Client: A phenylalanine stands out on the N-terminal loop of my target, a flavodoxin family protein from Lactobacillus. What do we make of this minibinder against it?

Target sequence: MSIFRKNTSFTKLDGKILFINARENANGTTARMGIELLEGKDYQEIDLSKLKIYQLSQHFPDDHFDQVLQAIAEADTIILGSPIYWHSISGYAKTFYERLSHDSDGILPGKKIGIFIHGSTPADAVAATENLMYWFTQVEGMVNLGVQVG

Starting binder: NEELTEEEEKEMVKMKKELKEIMKEYFSPKNIRYKNMARQIEKDPEYVEAVYQSLKKYVEKLKQ

Computed backbone of the complex, before any changes:
């Protein structure tokens, strides 16, 4: 048990980092201030509110999810940032998760996943993300970096 | 994690061996998508410990 301590610290981020921003707000400054753990590290950001990402079963040629999948495939560490609206992750994060769960096709195993919740208590953040983190780590083979609140 | 006990070293060797077998059968290290995973398994004991159970569960589900 002792050598198998969980690595839940965002301070041990390495490799190529992708930040998936699932916030609605247009003020990137506030979102960036909430992600101090990435300070000094190179990372790519994808703002889900600025992409056309359709729900499952919708098939339109201007869907941008393929470029999200490509960025995920190239990354070693994924950080999903979301606010809590009405005790749940944002609609952008929910659509992203549902599309990813359908379309990932083996690109997730071995990658690190952390979830950053803005504007919530730690207990609410863990509760709101529990099933999502279970899917990432216990179904898709990802490495759990934990849930953090900022 | 500067030093491991003898028991921890034995468990690390076992985990790395099993992960390498999984990589060989399910995840080609020559595929650019998995190249970094293979490198971390070889060089990073904290990564090996963290990924061991998750990746085994993932592969079990592939067999269903």
């Amino acid at each position: 048990m002792s050598i198998f301590r969980k690595n839940t610290s965002f301070t041990k981020l390495d490799g190529k980092i992708l930040f998936i921003n699932a916030r609605e707000n247009a003020n990137g400054t506030t979102a960036r201030m909430g992600i101090e753990l990435l300070e000094g590290k190179d990372y790519q950001e994808i703002d889900l509110s600025k992409l056309k990402i359709y729900q499952l079963s919708q098939h339109f040629p201007d869907d941008h999810f393929d470029q999200v999948l490509q960025a995920i495939a190239e990354a070693d560490t994924i950080i999903l940032g979301s606010p809590i609206y009405w005790h749940s992750i944002s609609g952008y994060a929910k659509t992203f998760y549902e599309r990813l769960s359908h379309d990932s096709d083996g690109i997730l195993p071995g990658k690190k996943i952390g979830i950053f919740i803005h504007g919530s208590t730690p207990a609410d953040a863990v509760a709101a993300t529990e099933n999502l983190m279970y899917w990432f780590t216990q179904v898709e083979g990802m490495v759990n970096l934990g849930v953090q609140v900022g | 994690n500067e030093e491991l006990t003898e028991e921890e070293e034995k468990e690390m060797v076992k985990m790395k061996k099993e992960l390498k077998e999984i990589m060989k059968e399910y995840f080609s290290p020559k595929n650019i998508r998995y190249k970094n995973m293979a490198r971390q398994i070889e060089k990073d004991p904290e990564y090996v410990e963290a990924v061991y159970q998750s990746l085994k569960k993932y592969v079990e589900k592939l067999k269903q």

Consultant: Every structure and outcome here is a model's prediction, not a measurement. The binder meets that phenylalanine, the target's Phe4, and also lies against the target's Asp76, Ile107 to Lys112, and Thr137 to Val143, mainly through its second and third helices. Each trial mutates the binder and is compared with the incumbent, the best design so far.

Client: Glu49 rests against the target's Ile3 and Phe4 and hydrogen-bonds to the Phe4 backbone. True or false: Glu49 to Asp is predicted to favor binding.

Consultant: False; it is predicted to disfavor it, and the model cannot place the variant reliably. Aspartate keeps the charge with less reach, which may not suit this particular pose.

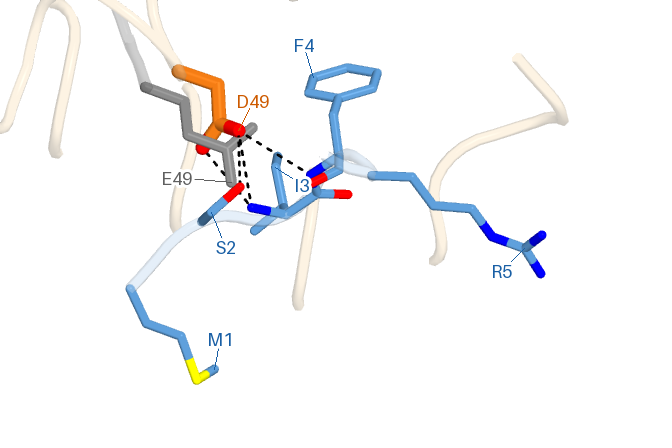
Glu49 to Asp beside the target's Ser2, Ile3 and Phe4, with the old side chain gray, the new one orange and target residues blue. Dashes in these pictures mark polar contacts in a single prediction; a bond that most other predictions lack is treated as absent in the text.

Client: Gln40 grazes the target's Asp14 and Lys112, while Ser54 lies on Gly141 and bonds to the Thr137 and Met142 backbone. Good or bad for binding: Gln40 to Asp, Glu49 to Tyr and Ser54 to Met together?

Consultant: Bad, by prediction, with no dependable placement. Methionine cannot reproduce serine's hydrogen bonds, but any of the three mutations could be responsible.

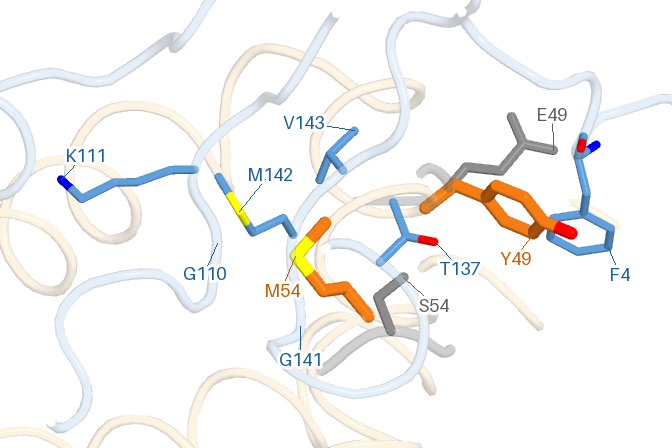
Ser54 to Met and Glu49 to Tyr, overlaid on the earlier pose near the target's Phe4, Thr137 and Met142.

Client: Ala50 only brushes the target's Val143. Say whether Ala50 to Gly raises binding.

Consultant: It doesn't; predicted binding falls sharply and the pose becomes uncertain. So light a contact hardly explains that. Glycine may instead loosen the third helix, which carries much of the interface.

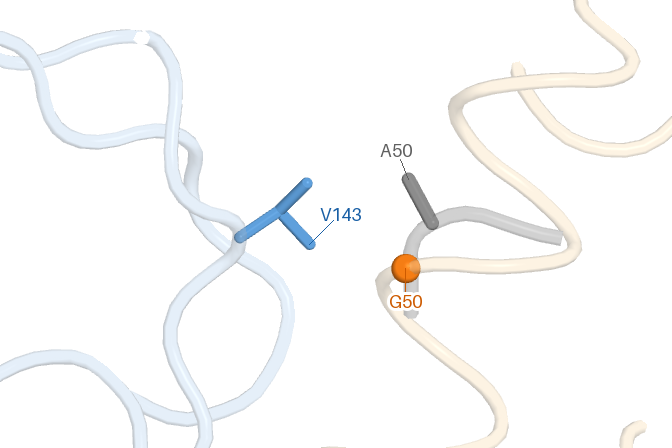
Ala50 to Gly next to the target's Val143.

Client: Glu11 skims the target's Ile3, Met37 sits on Gly110, and Lys57 hydrogen-bonds to Gln138. Can Glu11 to Ser, Met37 to Arg and Lys57 to Arg be regarded as beneficial?

Consultant: No, the set is predicted to be very detrimental, leaving no trustworthy pose. A charge at 37 might fit poorly against the target's backbone, though that mutation isn't isolated.

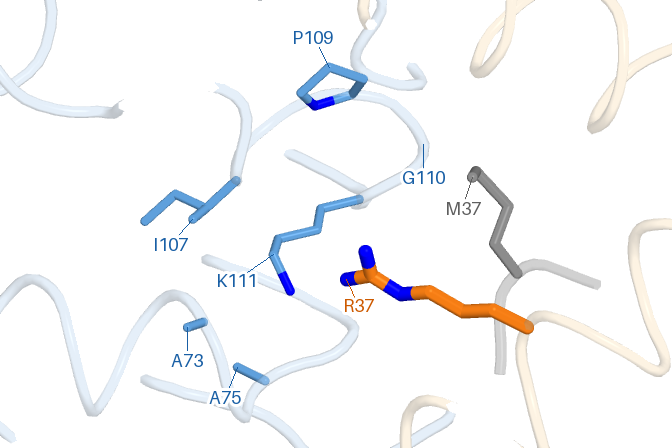
Met37 to Arg near the target's Ile107, Pro109 and Gly110.

Client: Phe27 leans on the target's Pro109, Asp44 is near the like-charged Asp14, and Leu55 just reaches Pro109 and Gly141. How does a variant with Phe27 to Trp, Asp44 to Asn and Leu55 to Phe fare?

Consultant: It fares far worse in the prediction and has no settled placement. Removing a repulsion ought to help, so perhaps the larger rings crowd the target's Pro109.

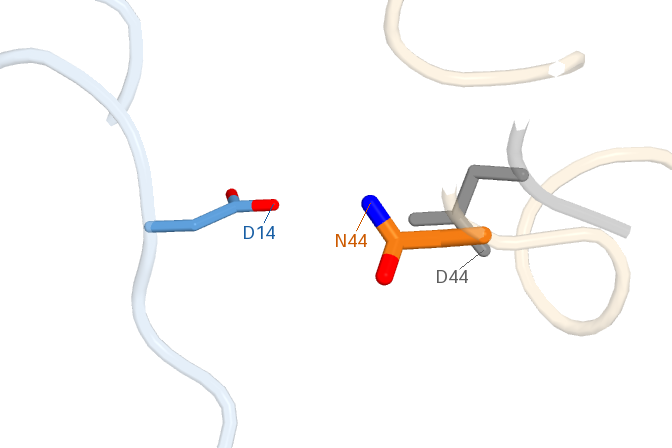
Asp44 to Asn, overlaid on the earlier pose beside the target's Asp14.

Client: Arg33 lies against the target's Ile107. Before I put Arg33 to Gln on the order sheet, does it hurt binding?

Consultant: No, it is actually predicted to help, and it joins the incumbent. Gln33 keeps the Ile107 contact and hydrogen-bonds to the target's Pro109 backbone; a shorter, neutral amide probably suits that loop. The binder's Gln40 also bonds to the target's Lys112, while the binder's Glu46 loses its salt bridge to Lys12.

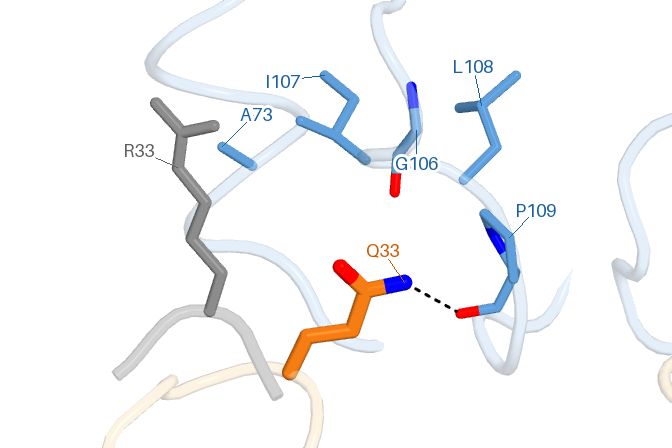
Arg33 to Gln beside the target's Ile107 and Pro109.

Client: In this incumbent, Met12 touches the target's Phe4, Arg39 forms salt bridges with Asp14 and Asp76, and Leu55 rests on Pro109. True or false: Met12 to Ile, Arg39 to Glu and Leu55 to Ala would favor binding.

Consultant: False; they are predicted to disfavor it strongly, and the pose is unresolved. Glutamate would face acidic residues and alanine removes nonpolar bulk, but this trial cannot apportion the loss.

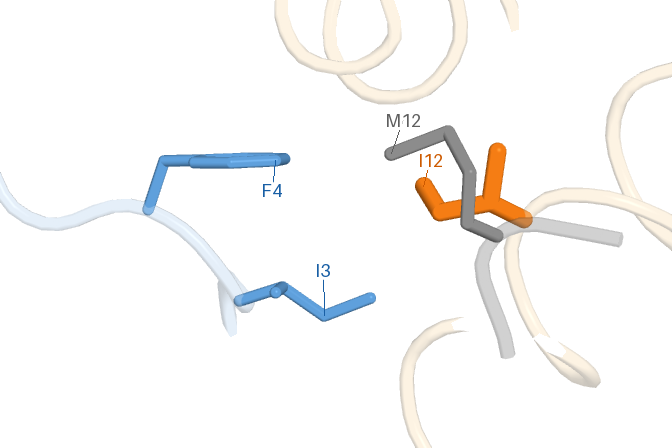
Met12 to Ile near the target's Ile3 and Phe4.

Client: Good or bad for binding: Met12 to Trp alone, at that contact with the target's Phe4?

Consultant: Bad, the model says. Tryptophan still touches Phe4, and the binder's Ile32 meets the target's Glu74, but Gln33 loses its bond to the target's Pro109 backbone. The bulky ring may nudge the binder out of register.

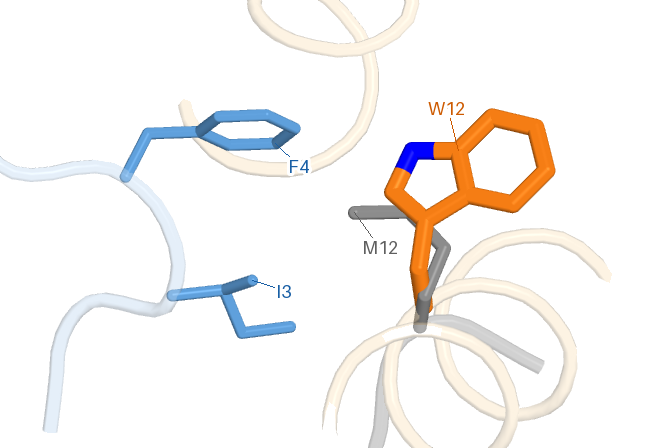
Met12 to Trp beside the target's Ile3 and Phe4.

Client: Met37 covers the target's Gly110, Lys43 pairs with Asp14, and Tyr58 lies across Pro109, Glu140 and Gly141. Say whether Met37 to Glu, Lys43 to Pro and Tyr58 to Glu raise binding.

Consultant: They don't; computed binding drops steeply, with no credible pose. Acids replace large uncharged side chains, and proline removes a salt bridge and may distort the helix. Any of these could contribute.

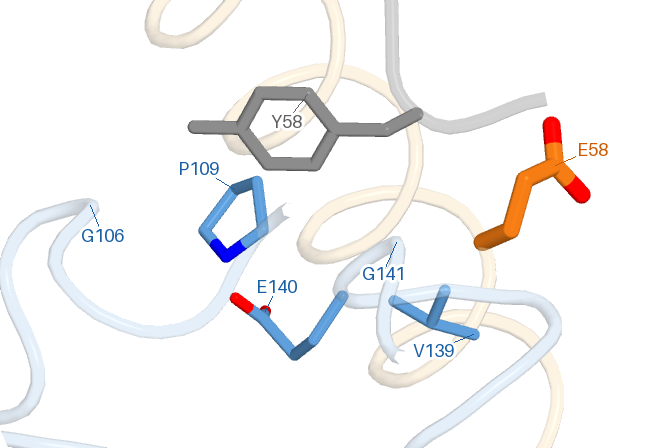
Tyr58 to Glu, overlaid on the earlier pose near the target's Pro109, Glu140 and Gly141.

Client: The binder's Leu4 and Pro45 both touch the target's Phe4, and Asn36 hydrogen-bonds to its Asp76. Can Leu4 to Phe, Asn36 to Lys and Pro45 to Glu be regarded as beneficial?

Consultant: No, they are predicted to be detrimental. Lys36 forms a salt bridge with the target's Asp76, but the pose shifts, positions 4 and 45 lose steady contact, and the binder's Glu8 and Met12 leave the target's N-terminal loop. The new charge pair apparently cannot repay that lost packing.

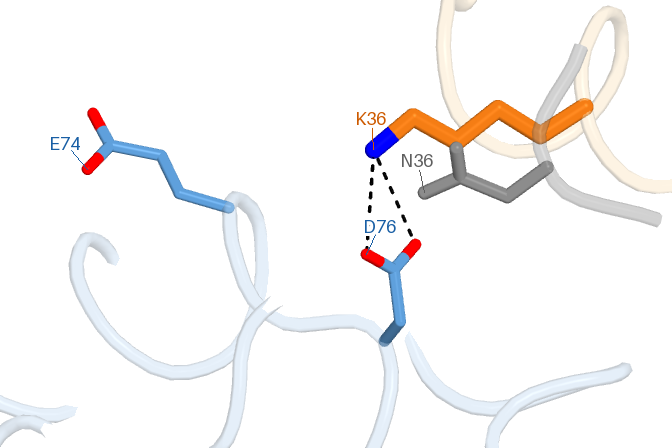
Asn36 to Lys near the target's Glu74 and Asp76.

Client: Phe27 meets the target's Pro109, Arg39 bridges Asp14 and Asp76, and Lys61 touches Val139. How do Phe27 to His, Arg39 to Leu and Lys61 to His fare against the incumbent?

Consultant: About equally, as modelled, so the incumbent stays. His61 still touches the target's Val139, while His27 and Leu39 disengage and Gln33 loses its hold. New contacts may compensate: the binder's Lys30 pairs with the target's Asp105, and Ser28 meets its Gly106.

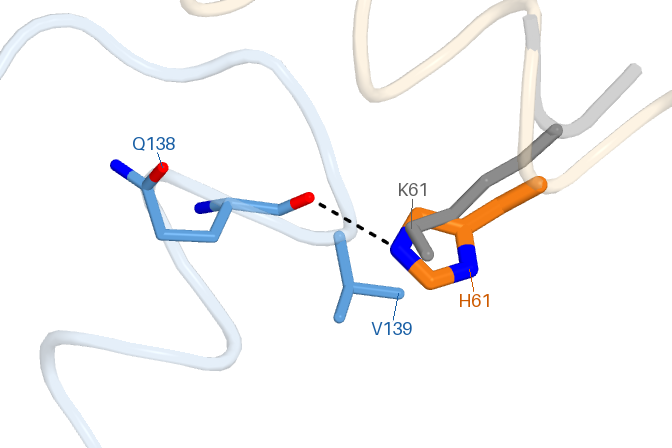
Lys61 to His beside the target's Gln138 and Val139.

Client: Tyr58 spans the target's Pro109, Glu140 and Gly141. Before I order Tyr58 to Phe, does it hurt binding?

Consultant: Yes, predicted binding suffers. The ring keeps Pro109 and Glu140 but leaves Gly141. The binder's Asn36 lets go of the target's Asp76, and Gln33 moves from its Ile107 toward Lys111. The hydroxyl may help seat the ring, although it shows no hydrogen bond to the target.

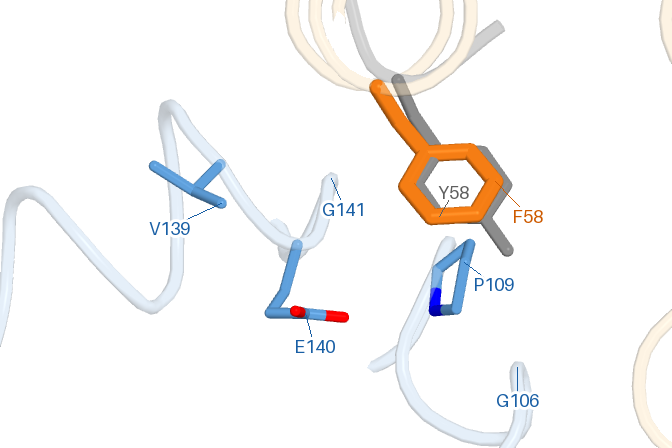
Tyr58 to Phe among the target's Pro109, Glu140 and Gly141.

Client: At the same spot, true or false: Tyr58 to Arg would favor binding.

Consultant: False; it is expected to disfavor binding heavily, and the model finds no convincing placement. Arginine could in principle pair with the target's Glu140, but this surface seems to prefer an aromatic ring.

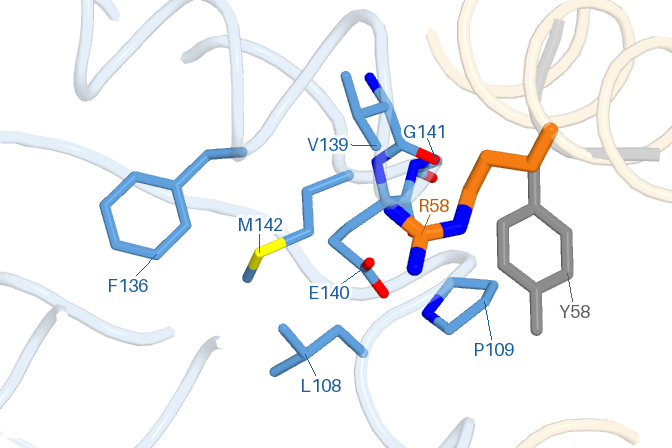
Tyr58 to Arg, overlaid on the earlier pose near the target's Pro109 and Glu140.

Client: Leu55 rests on the target's Pro109. Good or bad for binding: Leu55 to Ala by itself?

Consultant: Very bad, by prediction, with the pose in doubt. This mutation alone could account for the earlier loss in the set that contained it. Leucine probably fills space against Pro109 and supports the binder's own core.

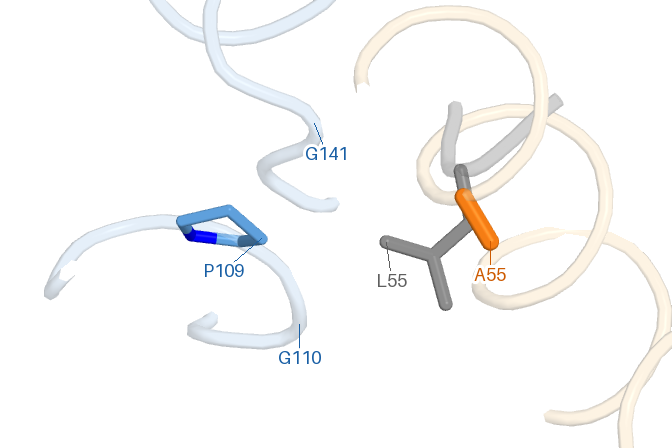
Leu55 to Ala, overlaid on the earlier pose by the target's Pro109, Gly110 and Gly141.

Client: Tyr47 hydrogen-bonds to the target's Gly110 backbone and lies against Lys112 and Val143. Say whether Tyr47 to His raises binding.

Consultant: It doesn't; predicted binding is far lower and no reliable pose emerges. Histidine is probably too short and polar to reach that backbone while covering its neighbors.

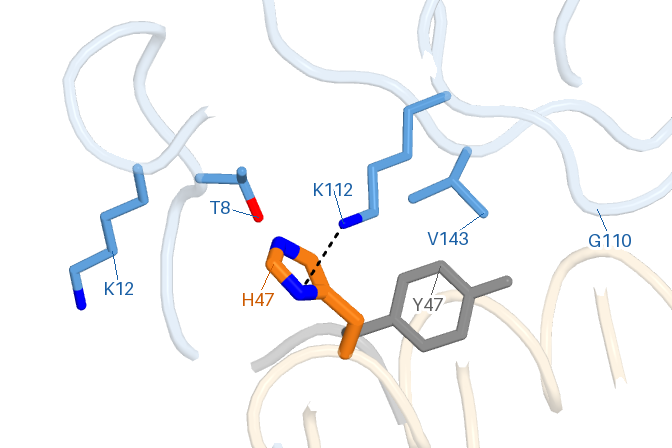
Tyr47 to His near the target's Gly110, Lys112 and Val143.

Client: Gln40 hydrogen-bonds to the target's Lys112. Can Gln40 to Asn be regarded as beneficial?

Consultant: Yes, it is predicted to be highly beneficial, and it enters the incumbent. Asn40 bonds to both Asp76 and Lys112 of the target; the shorter amide seems well placed to donate to one and accept from the other. The binder's Ser54 gains a bond to the target's Gly141 backbone, while Asn36 loses its bond to Asp76 and Glu49 releases the target's N-terminal loop.

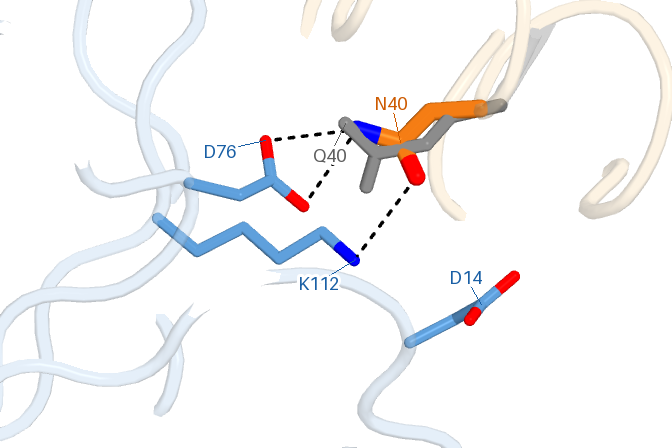
Gln40 to Asn near the target's Asp14, Asp76 and Lys112.

Client: Glu8 and Glu49 now lack steady contacts, and Ser54 bonds to the target's Gly141 and Met142 backbone. How do Glu8 to Gln, Glu49 to Asp and Ser54 to Asn fare?

Consultant: They fare better in the prediction and are carried forward. Gln8 touches the target's Ile3, Asp49 bonds to its Ser2 and the Ile3 and Phe4 backbone, and Asn54 bonds to its Gln138 and the Met142 backbone. The binder's Lys43 loses its salt bridge. Asp49 alone was unfavorable in the starting design, so its value may depend on context, and no single mutation can take the credit.

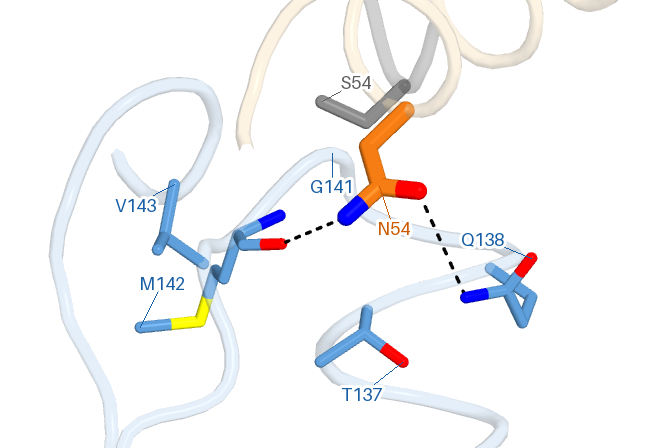
Ser54 to Asn beside the target's Gln138, Gly141 and Met142.

Client: Which design comes out best overall?

Consultant: This latest incumbent, with Gln8, Gln33, Asn40, Asp49 and Asn54. It is predicted to bind far better than the start, with a confidently modelled interface.

Final binder: NEELTEEQEKEMVKMKKELKEIMKEYFSPKNIQYKNMARNIEKDPEYVDAVYQNLKKYVEKLKQ

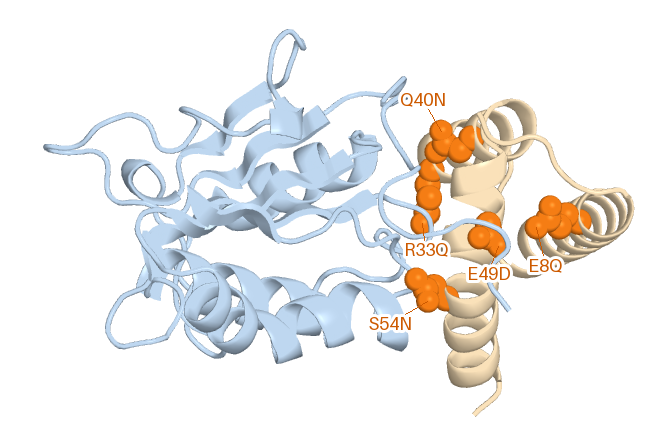
The final complex, with the target pale blue, the binder pale orange and side chains that differ from the start as orange spheres.

Client: So what does this target want from a binder?

Consultant: The predictions favor neutral amides on the second helix: glutamine at 33 for the backbone of the target's Gly106 to Pro109 loop, and asparagine at 40 between its Asp76 and Lys112. On the third helix they favor tyrosine at 47 against the target's Gly110, Lys112 and Val143, alanine over glycine at 50, and Leu55 with Tyr58 on its Pro109. With less certainty, since they came as a set, they favor Gln8 and Asp49 on the target's N-terminal loop and Asn54 by its Gln138.

They disfavor shrinking the binder's Tyr47 or Leu55, replacing Tyr58 with phenylalanine or a charged residue, and putting tryptophan at 12. Charges at 37 also look risky, though they appear only alongside other mutations.